# Mutating a nanobody against an archaeal HNH domain-containing protein

The target was an HNH domain-containing protein from an archaeon: MTLKQSTTQIVNSMIDEYGFLFCQYCNRSDGPLSPPHHIIFKSERPGHPELHNVRNLILLCFECHDKFHGKIKGFTKHGMRKELIVERNLNKLFGD

The starting nanobody, numbered sequentially along its chain, was: QVQLVESGGGSVQAGGSLRLSCAASGRTSSIYAMAWFRQAPGKERENVAVIDNEDVWTYYAESVKGRFTISRDNAKNTVYLQMNSLKPEDTAVYYCAAADHIDTGFLRPESWDYWGQGTQVTVSS

The two are predicted to dock like this:
Amino acid sequence: MTLKQSTTQIVNSMIDEYGFLFCQYCNRSDGPLSPPHHIIFKSERPGHPELHNVRNLILLCFECHDKFHGKIKGFTKHGMRKELIVERNLNKLFGD
Amino acid sequence: QVQLVESGGGSVQAGGSLRLSCAASGRTSSIYAMAWFRQAPGKERENVAVIDNEDVWTYYAESVKGRFTISRDNAKNTVYLQMNSLKPEDTAVYYCAAADHIDTGFLRPESWDYWGQGTQVTVSS
């Protein structure tokens, strides 16, 4: 799937099921959201066929986005990202 | 400070087509998403379609899926709504909207920061 197809599927699936969008990490259902972005980065698996798989994309509020990128004191990007990789079984998806 | 101007409304018989345009001007670099809403007399304004600024995702209301297509012109800060297979139920004032960020409640008019004045679409049976 292309990035556009996968991102559209994430947004439309949430609206179809819930009627609104929410942060896929903290479940906040109010306020602004960042664009969906990769859990396993493009730079880590350049050209990988699963890079744009919906399991490797996540919609986050701005606070969780900053946590994911290590911009919040007391949080590391390794902890949150490791949790997501395990929870979504991304190592198996990428054939690791 | 963004100004939105809709055009392309008019009257058409059921089964016909119209193409609406929305030209954005002003501080357009801050716009994250644009949308079309519509309001029929006596009804609440409802979301019709959404496109993000990077054309990475779209959304369509169920009532228009397969009939309406939202798109943007890369060079002109202009968003379009191609409306095909029009029905009398599509009769409404169509509004362009823009937002600095996508919101969890983006289907609601309150989540949109900038609005055009609207263009009338009338579909006769």

All structures and binding changes here were predicted by computation rather than observed in experiments.

## CDR2 and CDR3 along the target's N-terminal helix and loop

V56L, in CDR2, gave a predicted gain in affinity. The valine had only grazed the target's N-terminal helix, whereas leucine packed against target L3 and hydrogen-bonded through its backbone to target T7. The longer hydrophobic side chain probably reached surface that valine could not. This variant became the working design.

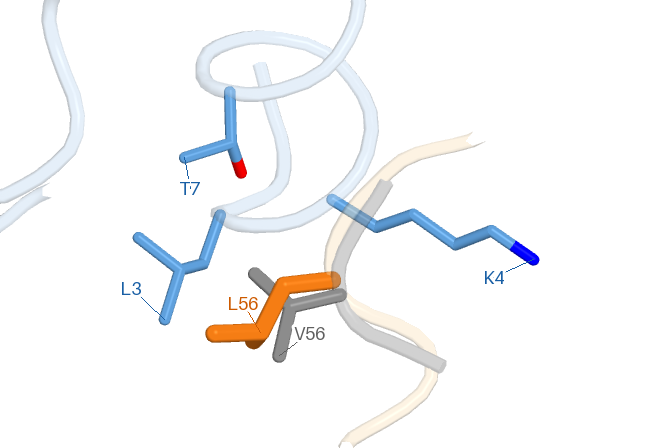
V56L beside target L3, K4 and T7, with the old side chain gray, the new one orange and target residues blue. Here and below, any dashes link polar atoms that lie close in one sampled model; some don't hold up in repeat predictions, and the text doesn't count them.

D103E, in CDR3, left predicted affinity about the same and was not kept. Either acidic side chain rested on target loop residue G31, so the extra length apparently added little. Binder L107 lost contact with target I15 at no evident net cost.

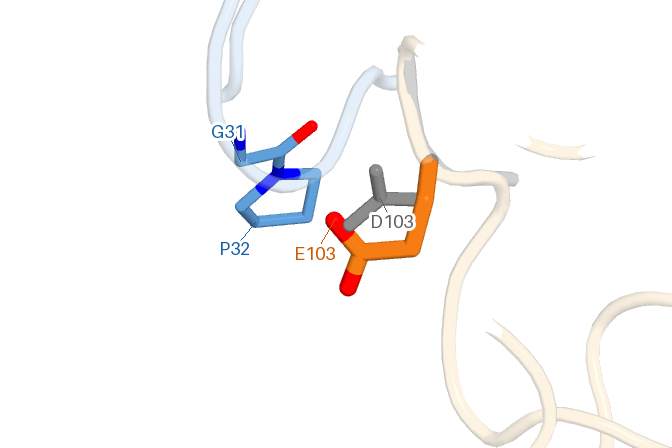
D103E beside target G31 and P32.

With F106Y in CDR3, the nanobody was predicted to bind worse. Phenylalanine had lain against target V11, I15 and L21, but tyrosine retained only L21, suggesting that its hydroxyl suited this hydrophobic patch poorly. Binder Y59 gained contact with target N12, but losses elsewhere included the backbone hydrogen bond between binder I102 and target L33. F106 stayed.

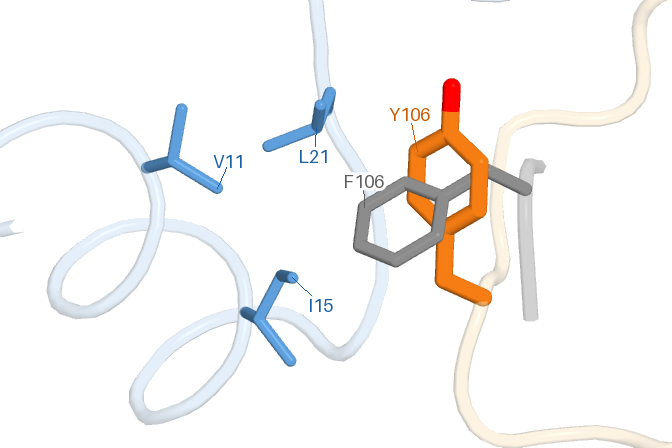
F106Y beside target V11, I15 and L21.

Combining Y59V in CDR2 with L107Y in CDR3 caused a large predicted loss. Both original residues had packed against target I15, and the variant could not be placed reliably on the target. Shrinking one and enlarging the other may have spoiled that fit, though their effects could not be separated. Both were discarded.

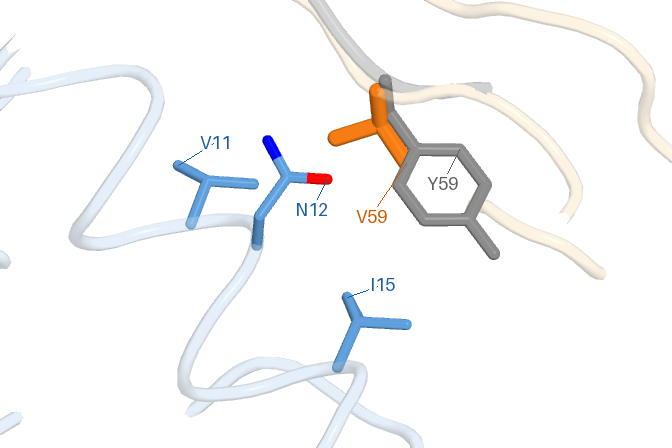
Y59V beside target V11, N12 and I15.

## Binder positions 55 to 57 and 103

The W57Q and D103I variant was far less likely to bind, by the model, and was dropped. In the working design, W57 of CDR2 covered target T7, T8 and V11, while D103 touched target G31. No dependable complex emerged for the variant. Losing the broad nonpolar ring was a plausible cause, but D103I may have contributed.

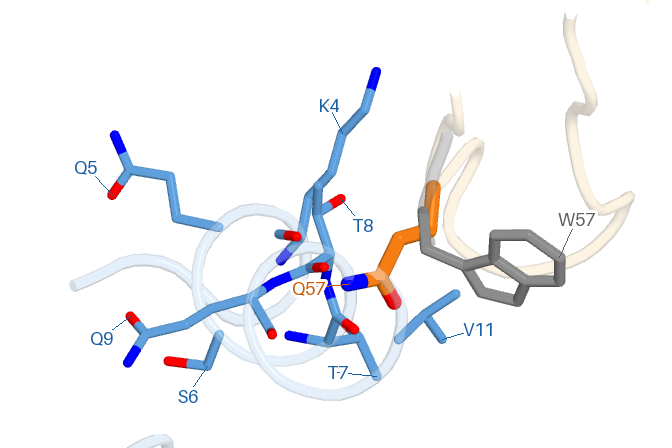
W57Q laid onto the earlier design's pose, with target K4, Q5, S6, T7, T8, Q9 and V11.

For W57K with D103F, predicted affinity was far lower, and neither mutation was kept. The binding orientation again became uncertain, leaving no new contacts to interpret. A charged, flexible lysine would be a poor substitute for tryptophan over target V11, although the bulky phenylalanine near target G31 could also have mattered.

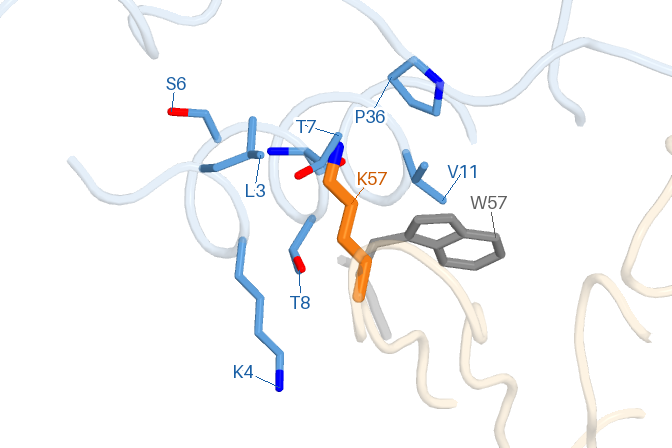
W57K laid onto the earlier design's pose, with target L3, K4, S6, T7, T8, V11 and P36.

D55E, in CDR2, made little difference to predicted binding. Aspartate had formed a salt bridge with target K4, which glutamate scarcely reached. The bridge therefore seemed dispensable, at least while the negative charge remained. The working design kept D55.

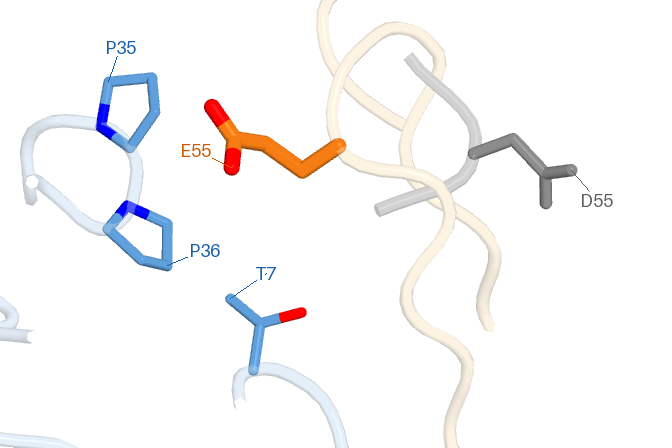
D55E with target T7, P35 and P36, the old binder laid onto the new pose.

A variant carrying W57F and D103S was predicted to bind better and became the working design. Phenylalanine preserved tryptophan's packing against target T7, T8 and V11, suggesting that a smaller ring sufficed. Serine hydrogen-bonded to the backbone of target G31, where aspartate had merely rested, while binder T104 lost its packing against target D30. Neither mutation could be credited alone.

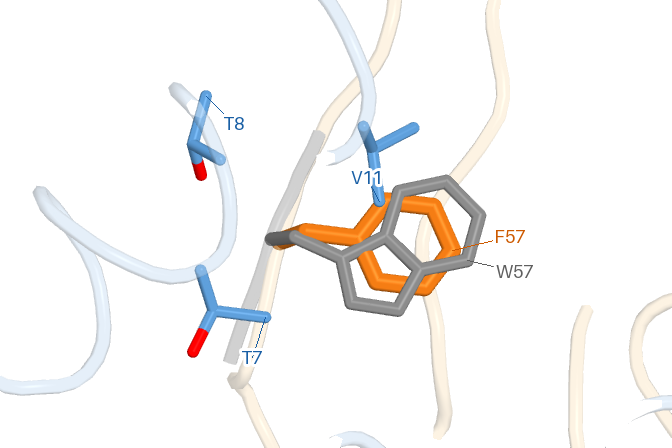
W57F beside target T7, T8 and V11.

L56G brought a large predicted loss and was rejected. Leucine had been lying against target L3 and T7, and with glycine the model found no convincing binding arrangement. Removing the side chain presumably sacrificed that packing and may also have loosened CDR2.

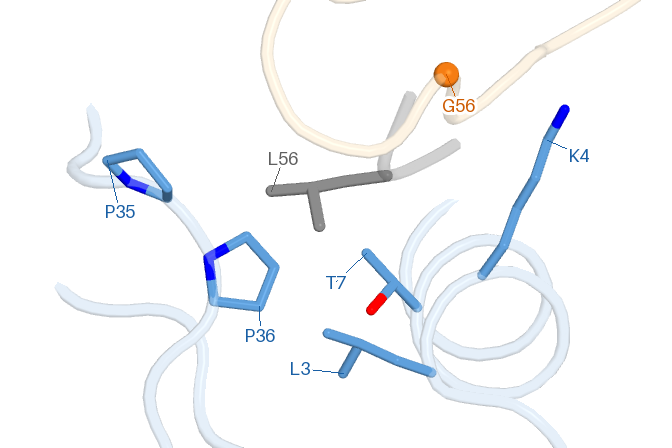
L56G laid onto the earlier design's pose, with target L3, K4, T7, P35 and P36.

Predicted affinity was essentially unchanged by F57L, so F57 remained. Leucine held on to target V11 but not T7 or T8, and the backbone of binder T58 lost its hydrogen bonds to target T8 and N12. That these losses were tolerated suggested that hydrophobic cover of V11 was the main job of position 57.

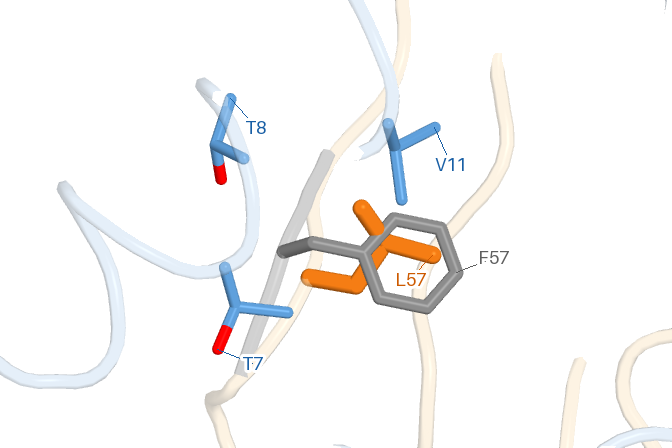
F57L beside target T7, T8 and V11.

## The ends of the target helix and the adjoining loop

L107M, in CDR3, lowered predicted affinity and was not adopted. Methionine packed against target I15 just as leucine had, so local contacts did not explain the result. Binder T104 did lose a hydrogen bond to the backbone of target D30, perhaps because the more flexible methionine let CDR3 shift.

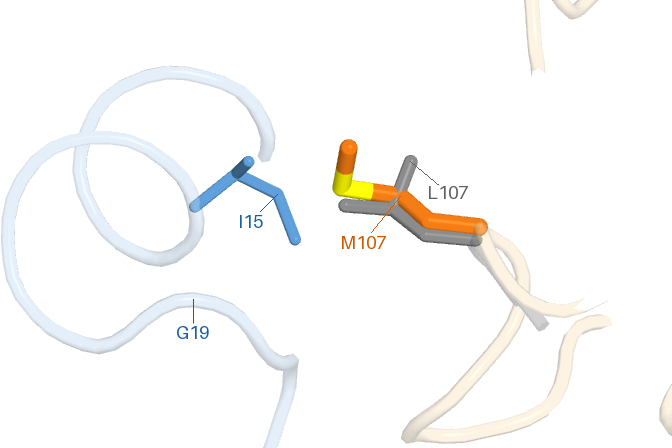
L107M beside target I15 and G19.

With L56N, the nanobody was predicted to bind far worse. Asparagine is close to leucine in size but polar, and it only brushed target L3, K4, T7 and T8, where leucine had packed against L3 and T7. Together with the valine and glycine results, this implied a need for both reach and hydrophobicity. L56 was retained.

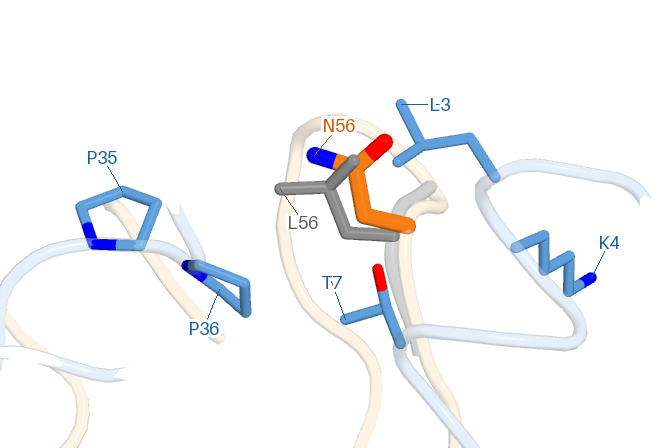
L56N beside target L3, K4, T7, P35 and P36.

Pairing L56Y with T104I made binding far less likely, by the model, and the pair was dropped. No reliable complex was obtained. T104, in CDR3, had paired backbones with target L21 and G31 and also hydrogen-bonded to the backbone of target S29, D30 and G31. Isoleucine lacks the hydroxyl for such side-chain bonds, while tyrosine may have been too bulky for leucine's place by target L3 and T7. Either could have been responsible.

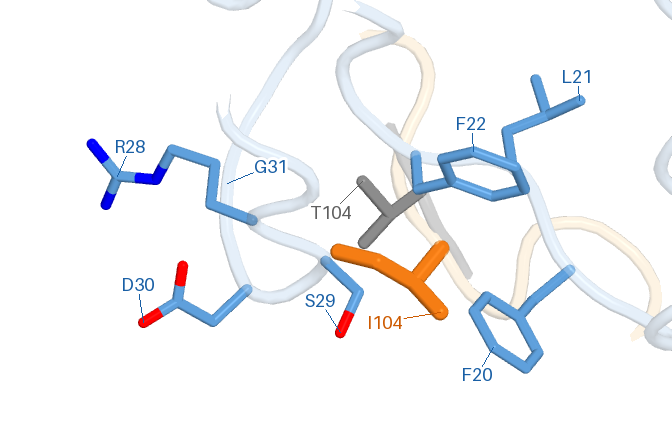
T104I beside target F20, L21, F22, R28, S29, D30 and G31.

Y32W in CDR1, together with D55I, produced a predicted loss. Tryptophan gave up tyrosine's contact with target P35, and isoleucine traded the salt bridge to target K4 for packing against target P35 and P36. Binder S103 also lost its hydrogen bond to target G31. The new nonpolar contacts apparently did not compensate, and neither mutation was carried forward.

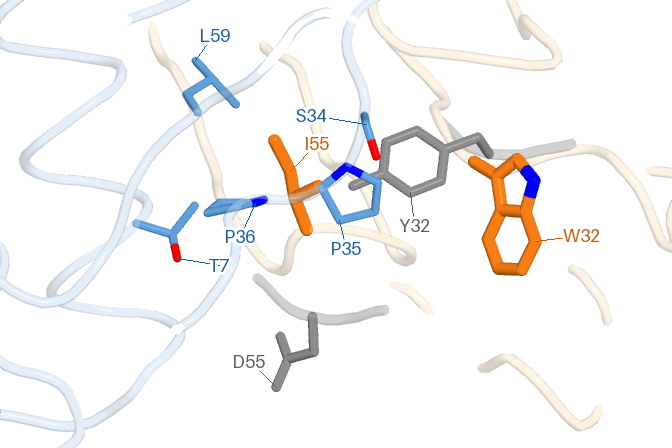
D55I and Y32W with target T7, S34, P35, P36 and L59, the old binder laid onto the new pose.

## CDR3 against the target from L21 to L33

Predicted affinity was higher with G105Q, which joined the working design. Glycine had made no lasting target contact, whereas glutamine hydrogen-bonded to the backbone of target S29. Its long, polar side chain seemed well suited to reaching exposed loop backbone. Elsewhere, binder L56 gained contact with target P36, and binder S103 lost its bond to target G31.

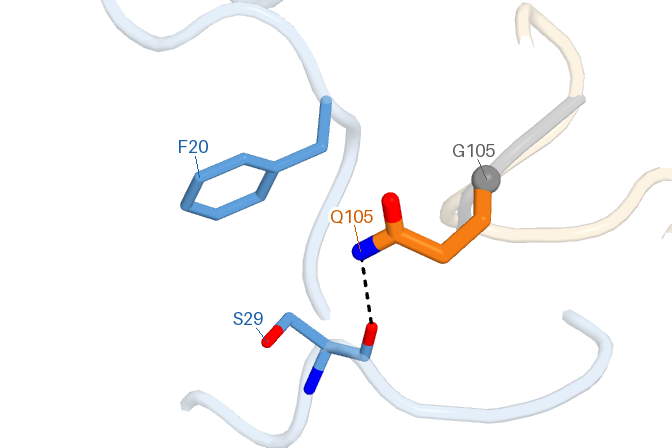
G105Q beside target F20 and S29.

A33V in CDR1 and I102L in CDR3 together gave a predicted gain, and both were kept. Binder position 33 had no stable target contact before or after. Leucine at 102 preserved the backbone hydrogen bond with target L33 and added packing against target L21. Its different branching may have improved the fit, although an indirect contribution from A33V remained possible.

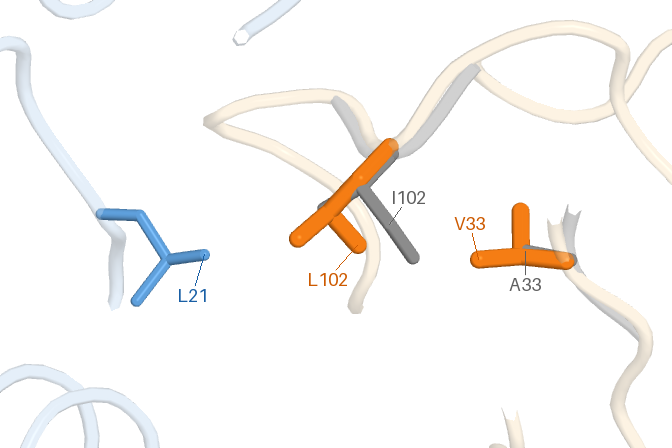
I102L and A33V, shown with target L21.

The F57S variant was predicted to bind far worse and was discarded. Serine touched target T7 but gave up the ring's contacts with T8 and V11, and binder L56 lost contact with target P36. Since leucine had been tolerated here, the likely problem was the loss of hydrophobic bulk over V11.

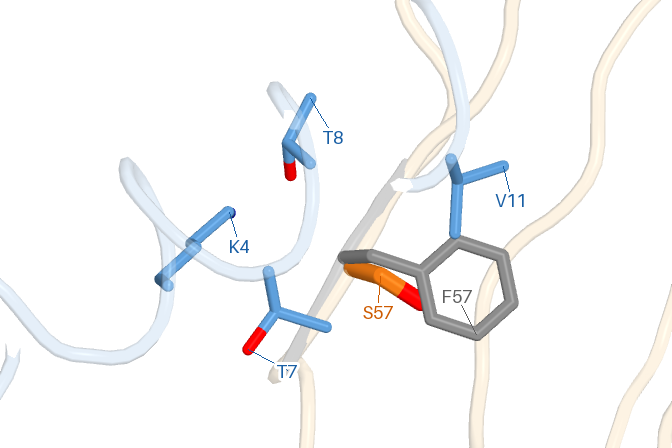
F57S beside target K4, T7, T8 and V11.

T104H lowered predicted affinity, so threonine stayed. Histidine touched more of the target loop, including F22 and R28, and binder L56 and L102 gained interactions with target T7 and L33, respectively. However, the backbone pairing with target G31 disappeared, as did the contacts of binder Q105 with target S29, L56 with P36, and F57 with T7. The larger ring probably displaced interactions worth more than those it added.

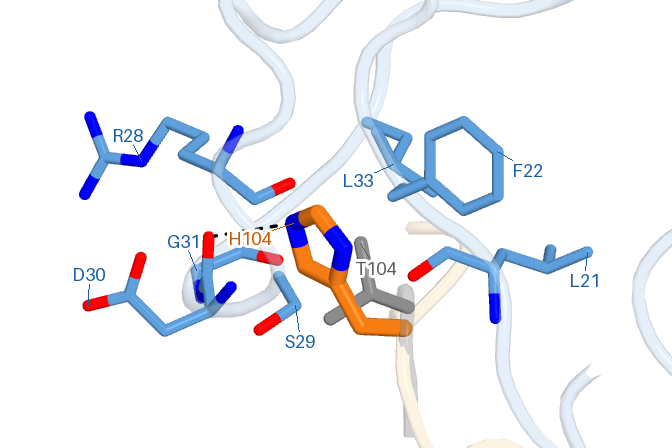
T104H beside target L21, F22, R28, S29, D30, G31 and L33.

## The interface as a whole

The best design carried A33V, V56L, W57F, I102L, D103S and G105Q. It was predicted to bind far better than the starting nanobody, with a confidently modelled interface.

Its sequence was: QVQLVESGGGSVQAGGSLRLSCAASGRTSSIYVMAWFRQAPGKERENVAVIDNEDLFTYYAESVKGRFTISRDNAKNTVYLQMNSLKPEDTAVYYCAAADHLSTQFLRPESWDYWGQGTQVTVSS

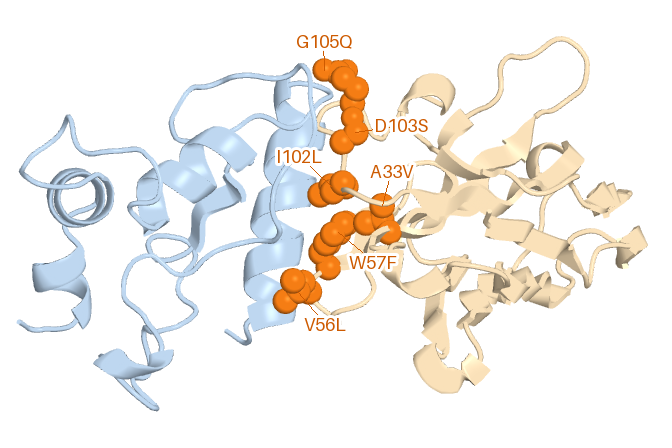
The final complex, with the target pale blue, the binder pale orange and side chains that differ from the start as orange spheres.

Along the target helix, the predictions favored hydrophobic binder side chains: leucine at 56 against target L3, phenylalanine or leucine at 57 over V11, and phenylalanine at 106 against V11, I15 and L21. Binder Y59 and L107 completed the cover of target I15. Nearby, binder Y32 met target P35, and either acidic residue served at 55.

Against the target loop, they favored hydrogen bonds to its backbone, made by a compact threonine at binder position 104, glutamine at 105 and the main chain of L102, whose side chain also reached target L21. They disfavored small or polar residues at 56 and 57, an added hydroxyl at 106, methionine at 107 and greater bulk at 104, even when that bulk touched more of the target.